Nanobody variants against an Mth938 domain-containing protein

The site on this Mth938 domain-containing protein posed a mixed chemical problem. It was built mostly from loops, and it set a large hydrophobic tryptophan among small polar residues and charges of both signs. A binder covering such a surface has to fit its nonpolar parts while compensating any polar groups that it takes out of water.

Target sequence: MTSPEIASLSWGQMKVKGSNTTYKDCKVWPGGSRTWDWRETGTEHSPGVQPADVKEVVEKGVQTLVIGRGMSEALKVPSSTVEYLKKHGIDVRVLQTEQAVKEYNALVAQGVRVGGVFHSTC

Starting nanobody (VHH): EVQLVESGGGVVQPGRSLRLSCAASGFTLGDYEMHWVRQAPGKGLEWIGNIDYSGKIYYNPSLKSLVTISRDDSTNTLYLQMNSLRAEDTAIYYCARDDESDSSYGGGSGGIDSWGKGTLVTVSS

Co-folded model of the target and the binder:
Amino acid sequence: MTSPEIASLSWGQMKVKGSNTTYKDCKVWPGGSRTWDWRETGTEHSPGVQPADVKEVVEKGVQTLVIGRGMSEALKVPSSTVEYLKKHGIDVRVLQTEQAVKEYNALVAQGVRVGGVFHSTC
Amino acid sequence: EVQLVESGGGVVQPGRSLRLSCAASGFTLGDYEMHWVRQAPGKGLEWIGNIDYSGKIYYNPSLKSLVTISRDDSTNTLYLQMNSLRAEDTAIYYCARDDESDSSYGGGSGGIDSWGKGTLVTVSS
């Protein structure tokens, strides 16, 4: 299965090719996407993205995981989450969400098994 | 019926200050996360900051020194104070309600469900 292209991004709205859902917060992986629901893990902007938030994407078998930390970079990504990803041999890219989407789509075009978690508001 | 009405925009000279208001009706501001967002001509939306339901305020780091968000619960009104205005601050300014009604214990995955029509601020000599 291939990683789906992110079809559009604007503040508070993301669309993923092959999905009918418009996302505010989104998980993507080779073959799929779904809403990134922070209530499932108890995530907040600070201390930020938890290992539990990325675990589902990791388990899909990705080479690279892109984290979009918000349009204004308000979402923190603590070192514990980065180290979790490194322990699983995953190349992690933590970026402002516009830059994150560009990086993710470039990796899709290269045929990389890329996944991500994206925050499209602050 | 939920309504958000922004006001206080207009033409101002560079270096001046301006206070924008967002009058809310049909809901209580303190029950929702509220955002200020702006859109400059020909540009995408830029987040300015928010106030959550507990009253905690977060700002876009690039604008933090220039803006102050406050809320008056007695008048159900949200405010944006802008200082030292520059030509690049010319934009339509919106307030927006974040739909967090399902999220009892955290920030998150709600959507923006209500927008005002905006108020235009033009910074020009």

None of these nanobodies was made or assayed, so every structure and binding effect here is a prediction. Residues were numbered sequentially along each chain, not by an antibody scheme. All changes were in the binder, and each variant was compared with the incumbent, the best design up to that point.

The first variant carried I112F in CDR3 and was predicted to be harmful. It exchanged a branched aliphatic side chain for a larger aromatic one. Neither it nor the starting design could be placed reliably on the target, so no contact explained the difference, and the starting design remained the incumbent.

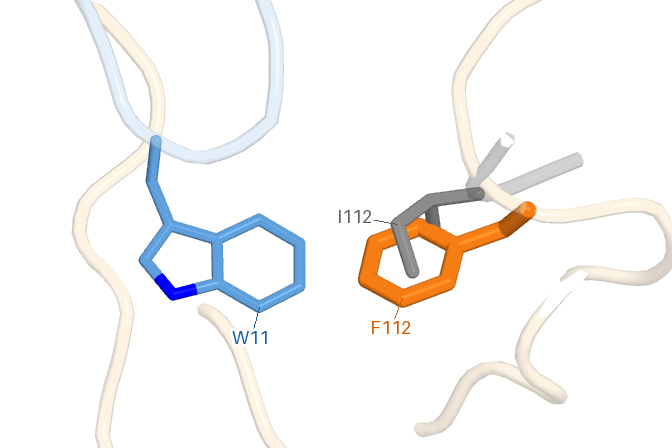
I112F is shown near target W11, with the old side chain in gray, the new one in orange and the target in blue. Throughout, dashed lines are the polar contacts of just the one model drawn; the text follows the consensus of the predictions, so the two can differ.

S109L, also in CDR3, was predicted to be harmful. Leucine offered hydrophobic surface where serine had a small hydroxyl group, but the binding orientation stayed uncertain. The change was dropped.

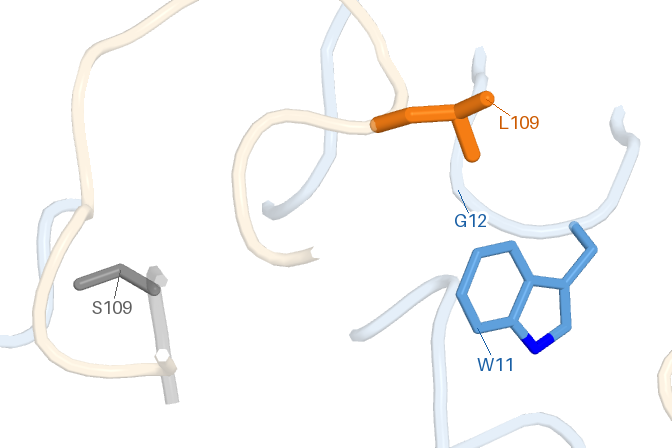
S109L is shown with target W11 and G12.

Together, S103R, S109D and G110E were predicted to be harmful. They put one positive and two negative charges into an already acidic CDR3 and removed a flexible glycine. With no dependable complex before or after, the cause could not be traced, and the starting design stayed.

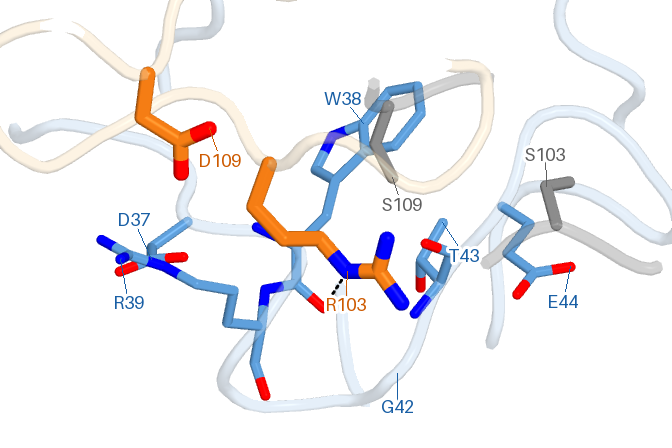
S103R and S109D are shown near target D37, W38, R39 and E44.

The combination of Y105H, G111H and I112V was predicted to be very helpful. The nanobody now took up a defined position. Its V112 packed against target W11 and G12, formed a backbone-to-backbone hydrogen bond with G12, and made another backbone hydrogen bond to target Q13. Binder H111 lay against target Q13 and T22, while H105 found no lasting partner.

A compact valine may have fitted beside the tryptophan while letting the two backbones approach, with H111 supplying surface that glycine lacked. The changes were not tested separately, and all three passed into the new incumbent.

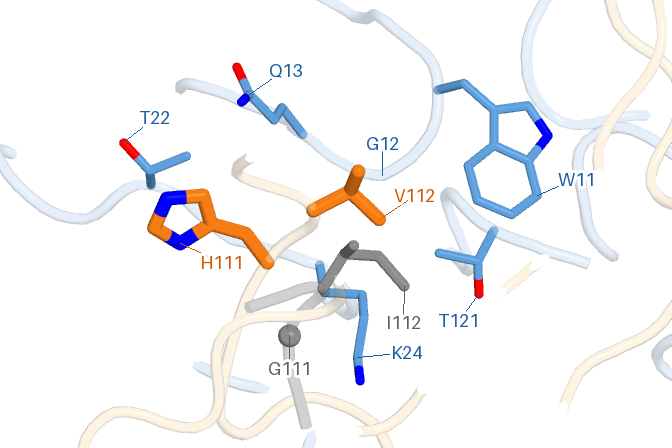
I112V and G111H are shown with target W11, G12, Q13 and T22.

S104D with V112Y was predicted to be very harmful. Binder S104 had made no steady contact, whereas V112 had sat against target W11 and G12, and the variant no longer docked convincingly. Tyrosine may have been too large to preserve the close backbone pairing, although the added aspartate could also have contributed. Neither change was kept.

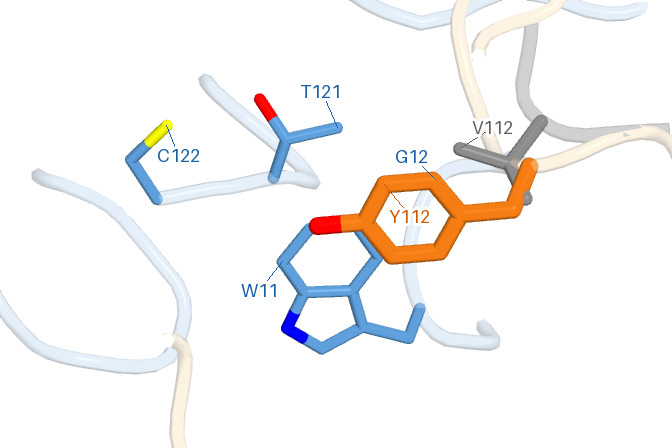
V112Y is shown with target W11, G12, T121 and C122.

The single change E33A, in CDR1, was predicted to be very harmful and was discarded. Binder E33 had only grazed target K24, yet shortening it to alanine left no reliable binding mode. So light a contact did not account for so large an effect. One possibility was that the carboxylate attracted the lysine even without a close salt bridge.

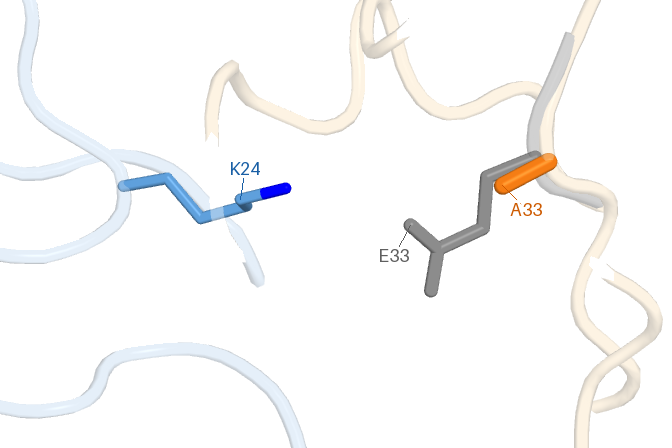
E33A is shown beside target K24.

S109Y was predicted to be helpful. Serine had made only glancing contact with target K24, T35 and R39. Tyrosine packed against target T35 and D37 and made a backbone hydrogen bond to K24. Its broad ring and polar tip plausibly suited this polar patch, enough to outweigh the loss of a salt bridge between binder E100 and target K24. This variant became the incumbent.

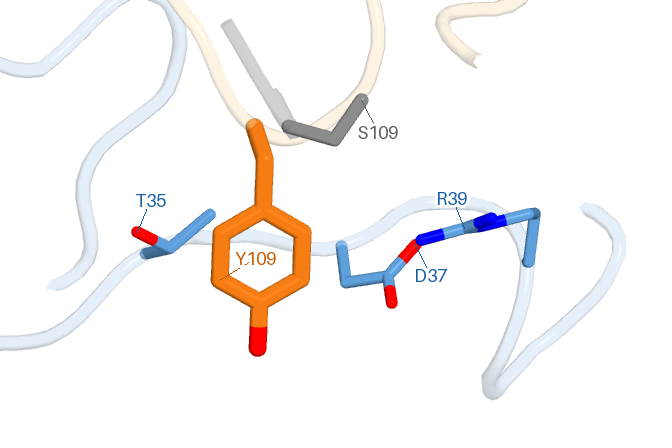
S109Y is shown with target T35, D37 and R39.

Pairing H105F with G106S was predicted to be very harmful. In the incumbent, binder H105 had come to rest against target H45 and hydrogen-bond to it, while G106 skimmed a surface that included target K24, D25 and W38. The variant could not be placed with confidence and was set aside. Phenylalanine lacks histidine's hydrogen-bonding nitrogens, and serine needs more room and allows fewer backbone shapes than glycine, so either change could have been responsible.

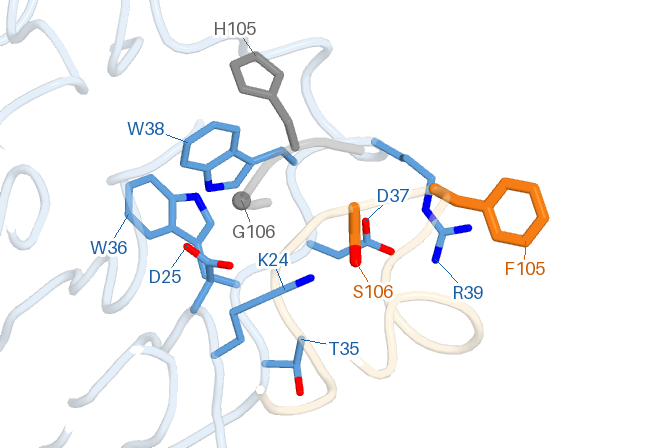
G106S and H105F are shown near target K24, D25, W38 and R39.

A variant with Y109P and H111G was predicted to be very harmful. Proline kept only a faint contact with target T35, giving up tyrosine's packing and the backbone hydrogen bond to target K24. Glycine lost histidine's contacts with target Q13 and T22 and merely brushed K24. Removing two packing side chains from one short stretch probably left CDR3 poorly supported. The incumbent stood.

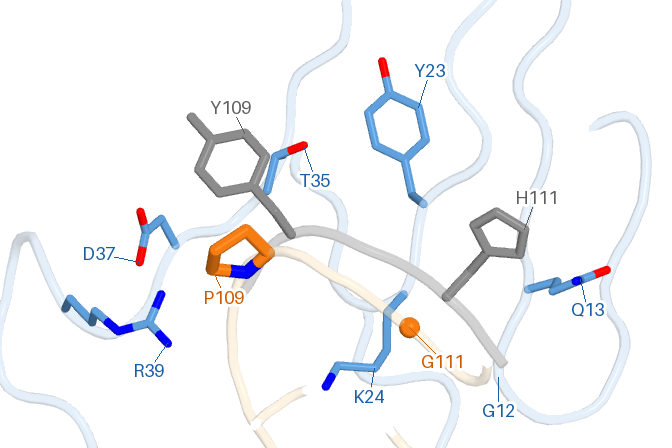
Y109P and H111G are shown with target Q13, K24, T35 and D37.

Y58D in CDR2 and G107Y in CDR3 were jointly predicted to be helpful. Binder G107 had lightly touched target K24, D25, W36 and W38, whereas the tyrosine packed against target W38 and R39, whose flat side-chain groups make good partners for an aromatic ring. Binder position 58 had no steady contact before or after, and H105 lost its packing and hydrogen bond with target H45. The new ring was the visible gain, but an effect of the added charge could not be excluded. Both changes were carried forward.

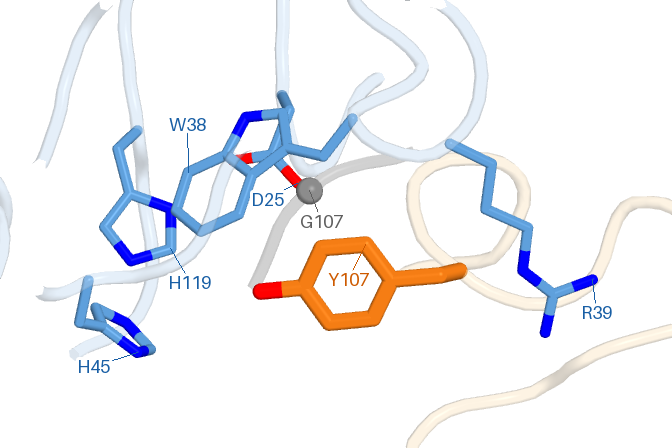
G107Y is shown with target D25, W38, R39 and H45.

Y109S plus H111P was predicted to be harmless, leaving the design about level with the incumbent. Serine gave up packing on target T35 but still met target D37 and hydrogen-bonded to R39. Proline retained target T22 and lost Q13. Elsewhere, binder H105 settled against target R39, and binder Y107 gained a hydrogen bond to target D25 and packing with D37. The new contacts seemed to offset the losses, and the incumbent was retained.

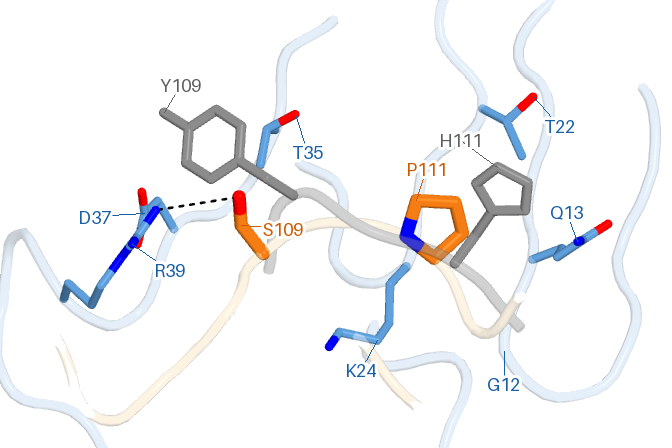
H111P and Y109S are shown with target Q13, T22, T35, D37 and R39.

Made together, E33Y and V112Q were predicted to be very harmful, and no trustworthy complex remained. The first removed the negative charge near target K24, as E33A had. The second put a longer, polar side chain where valine had packed against target W11 and G12. Either could have disrupted the interface, and both were dropped.

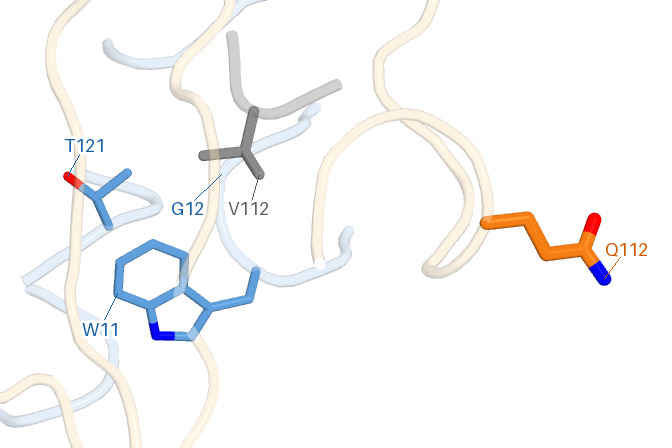
V112Q is shown with target W11, G12 and T121.

D31S in CDR1 with D99S in CDR3 was predicted to be helpful. Neither position touched the target steadily, as aspartate or as serine, but a salt bridge appeared elsewhere, between binder K56 and target E44. Removing two negative charges may have altered the charge balance or the loop conformations, though the local contacts gave no explanation. This variant took over as the incumbent.

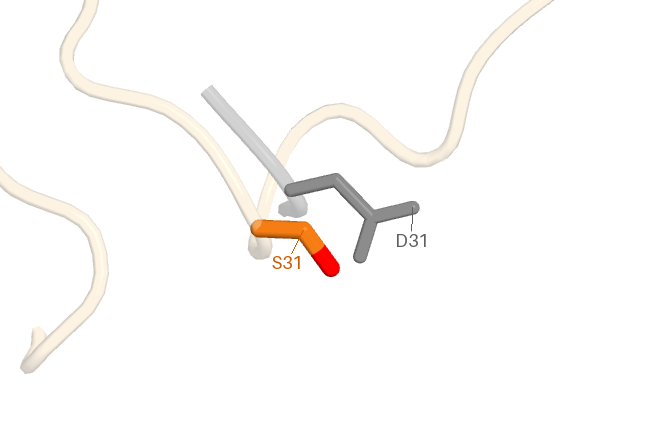
D31S is shown with no target residue close enough to be drawn.

E100Q and V112L in one variant were predicted to be very harmful. In the incumbent, binder E100 again formed a salt bridge with target K24, which neutral glutamine could not reproduce. Leucine kept position 112 hydrophobic, but it is longer than valine and branches further out, so it may have fitted poorly against target W11 and G12. The variant's placement was too uncertain to separate these explanations, and it was rejected.

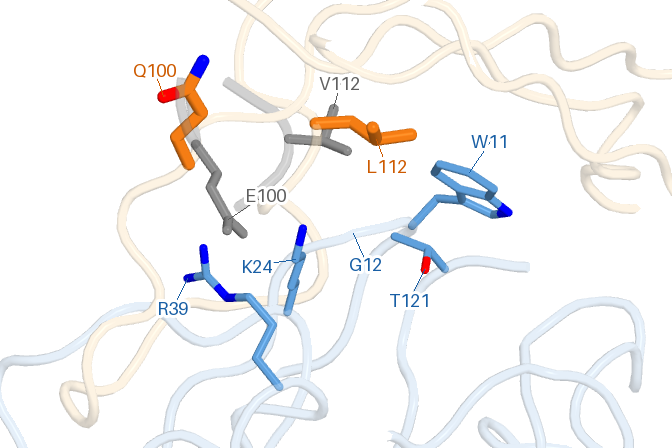
V112L and E100Q are shown with target W11, G12, K24 and R39.

The triple change D98R, G106N and Y109R was predicted to be very harmful. Binder D98 had packed against target K24 and formed a salt bridge with it, G106 had grazed target R39, and Y109 had rested on target T35. The variant had no well-defined binding mode. Two new arginines near a target lysine and arginine suggested electrostatic repulsion, and the loss of glycine may also have constrained the loop. The incumbent was unchanged.

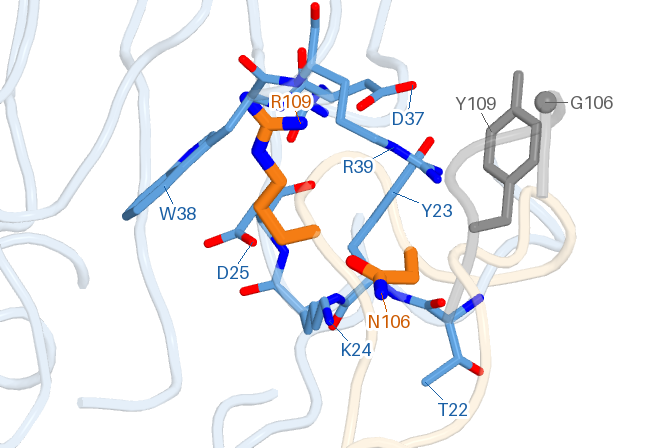
Y109R and G106N are shown near target K24, D25, D37 and R39.

Combining Y107R, G108L and V112D was predicted to be very harmful, and the nanobody lost its defined orientation. By this stage binder Y107 only brushed target D37 and R39, and G108 only brushed target T35, while V112 retained its packing and backbone hydrogen bonds. Burying a carboxylate against target W11 was a likely cost, although the other changes added charge and bulk of their own. None was kept.

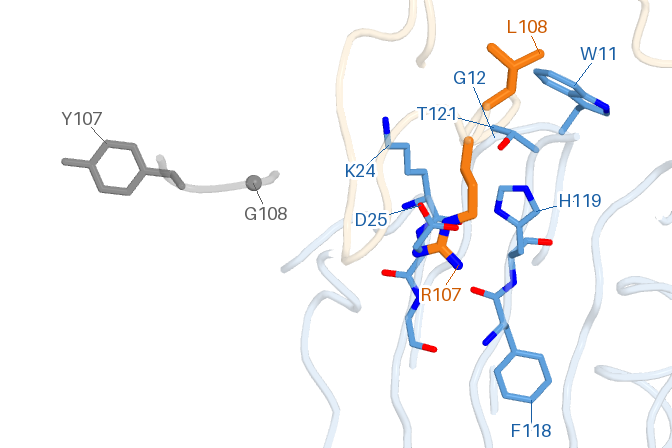
Y107R and G108L are shown near target W11, K24, D25 and H119.

S99D, H105Y and H111G, each restoring a starting residue, were predicted to be harmful as a set. Binder position 99 remained without a steady partner, and position 105 lost a faint contact with target R39. Glycine at 111 gave up the packing against target Q13 and T22, leaving light touches on G12 and K24. Binder Y109 also stopped packing on target T35, and G110 lost its backbone pairing with target K24, which suggested that a side chain at 111 helped seat its neighbours. The incumbent stayed.

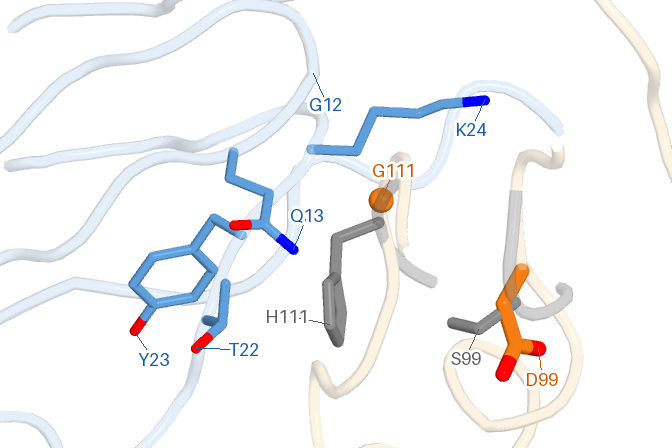
H111G and S99D are shown with target G12, Q13, T22 and K24.

E100P with H111P was predicted to be harmful. Proline at 111 still packed against target Q13 and T22, but proline at 100 lost the salt bridge to target K24. That lysine also lost its salt bridge with binder E33 and its backbone pairing with G110, and a hydrogen bond between binder D58 and target H45 disappeared. New packing of binder Y109 on target R39 apparently did not compensate. Since H111P had been tolerated alongside Y109S, E100P was the likelier cause, though it was never tested alone. The variant was not adopted.

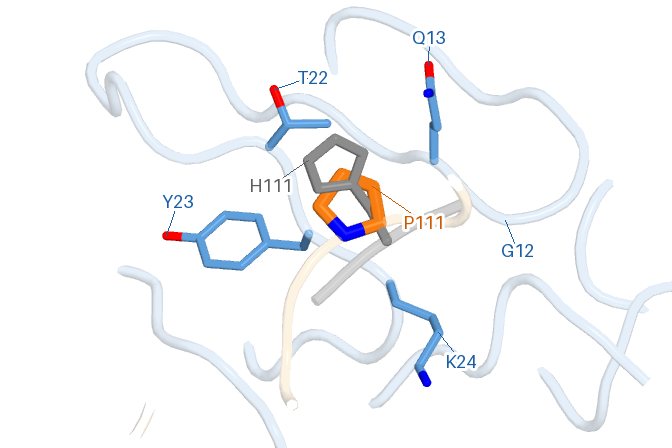
H111P is shown with target Q13, T22, Y23 and K24.

The best design overall was the incumbent established by D31S and D99S, which also carried Y58D, Y105H, G107Y, S109Y, G111H and I112V. It was predicted to be far better than the start, and its interface was modelled with confidence.

Final nanobody: EVQLVESGGGVVQPGRSLRLSCAASGFTLGSYEMHWVRQAPGKGLEWIGNIDYSGKIDYNPSLKSLVTISRDDSTNTLYLQMNSLRAEDTAIYYCARDSESDSSHGYGYGHVDSWGKGTLVTVSS

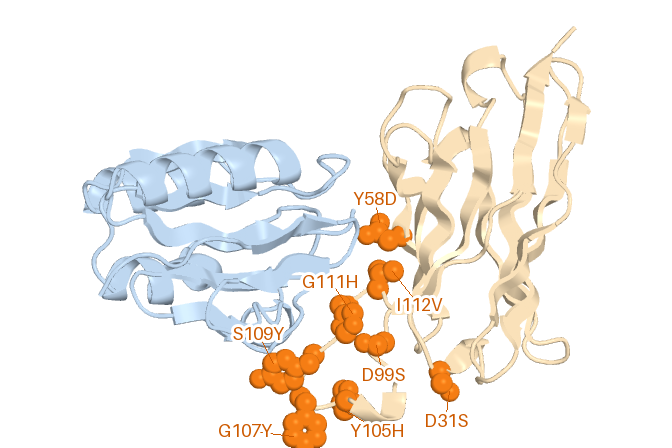
The whole final complex is shown with the target in pale blue, the binder in pale orange and the side chains that differ from the start as orange spheres.

Taken together, the predictions favored a binder that surrounded target W11 with largely nonpolar surface and target K24 with negative charge. Binder H35 and V112 packed on the tryptophan along with framework residues V37, L45, W47 and W115, and W47 also reached target S72, A74 and C122. Of these binder positions, only 112 was varied. Binder E33, D98 and E100 formed salt bridges with the lysine. From CDR2, K56 paired with target E44 and D58 hydrogen-bonded to target H45.

In CDR3, the predictions favored close backbone pairing, of binder G110 with target K24 and of binder V112 with target G12. They preferred a compact valine at 112 and a residue at 111 able to pack on target T22, either histidine or, in one setting, proline. Tyrosine at 109 helped on its own, although serine was tolerated when nearby contacts rearranged. The changes to avoid were removing or reversing the acidic charges around target K24, returning binder position 111 to glycine, and putting a larger or polar residue at 112. Apart from E33A and the early I112F, these warnings rested on variants with several changes at once.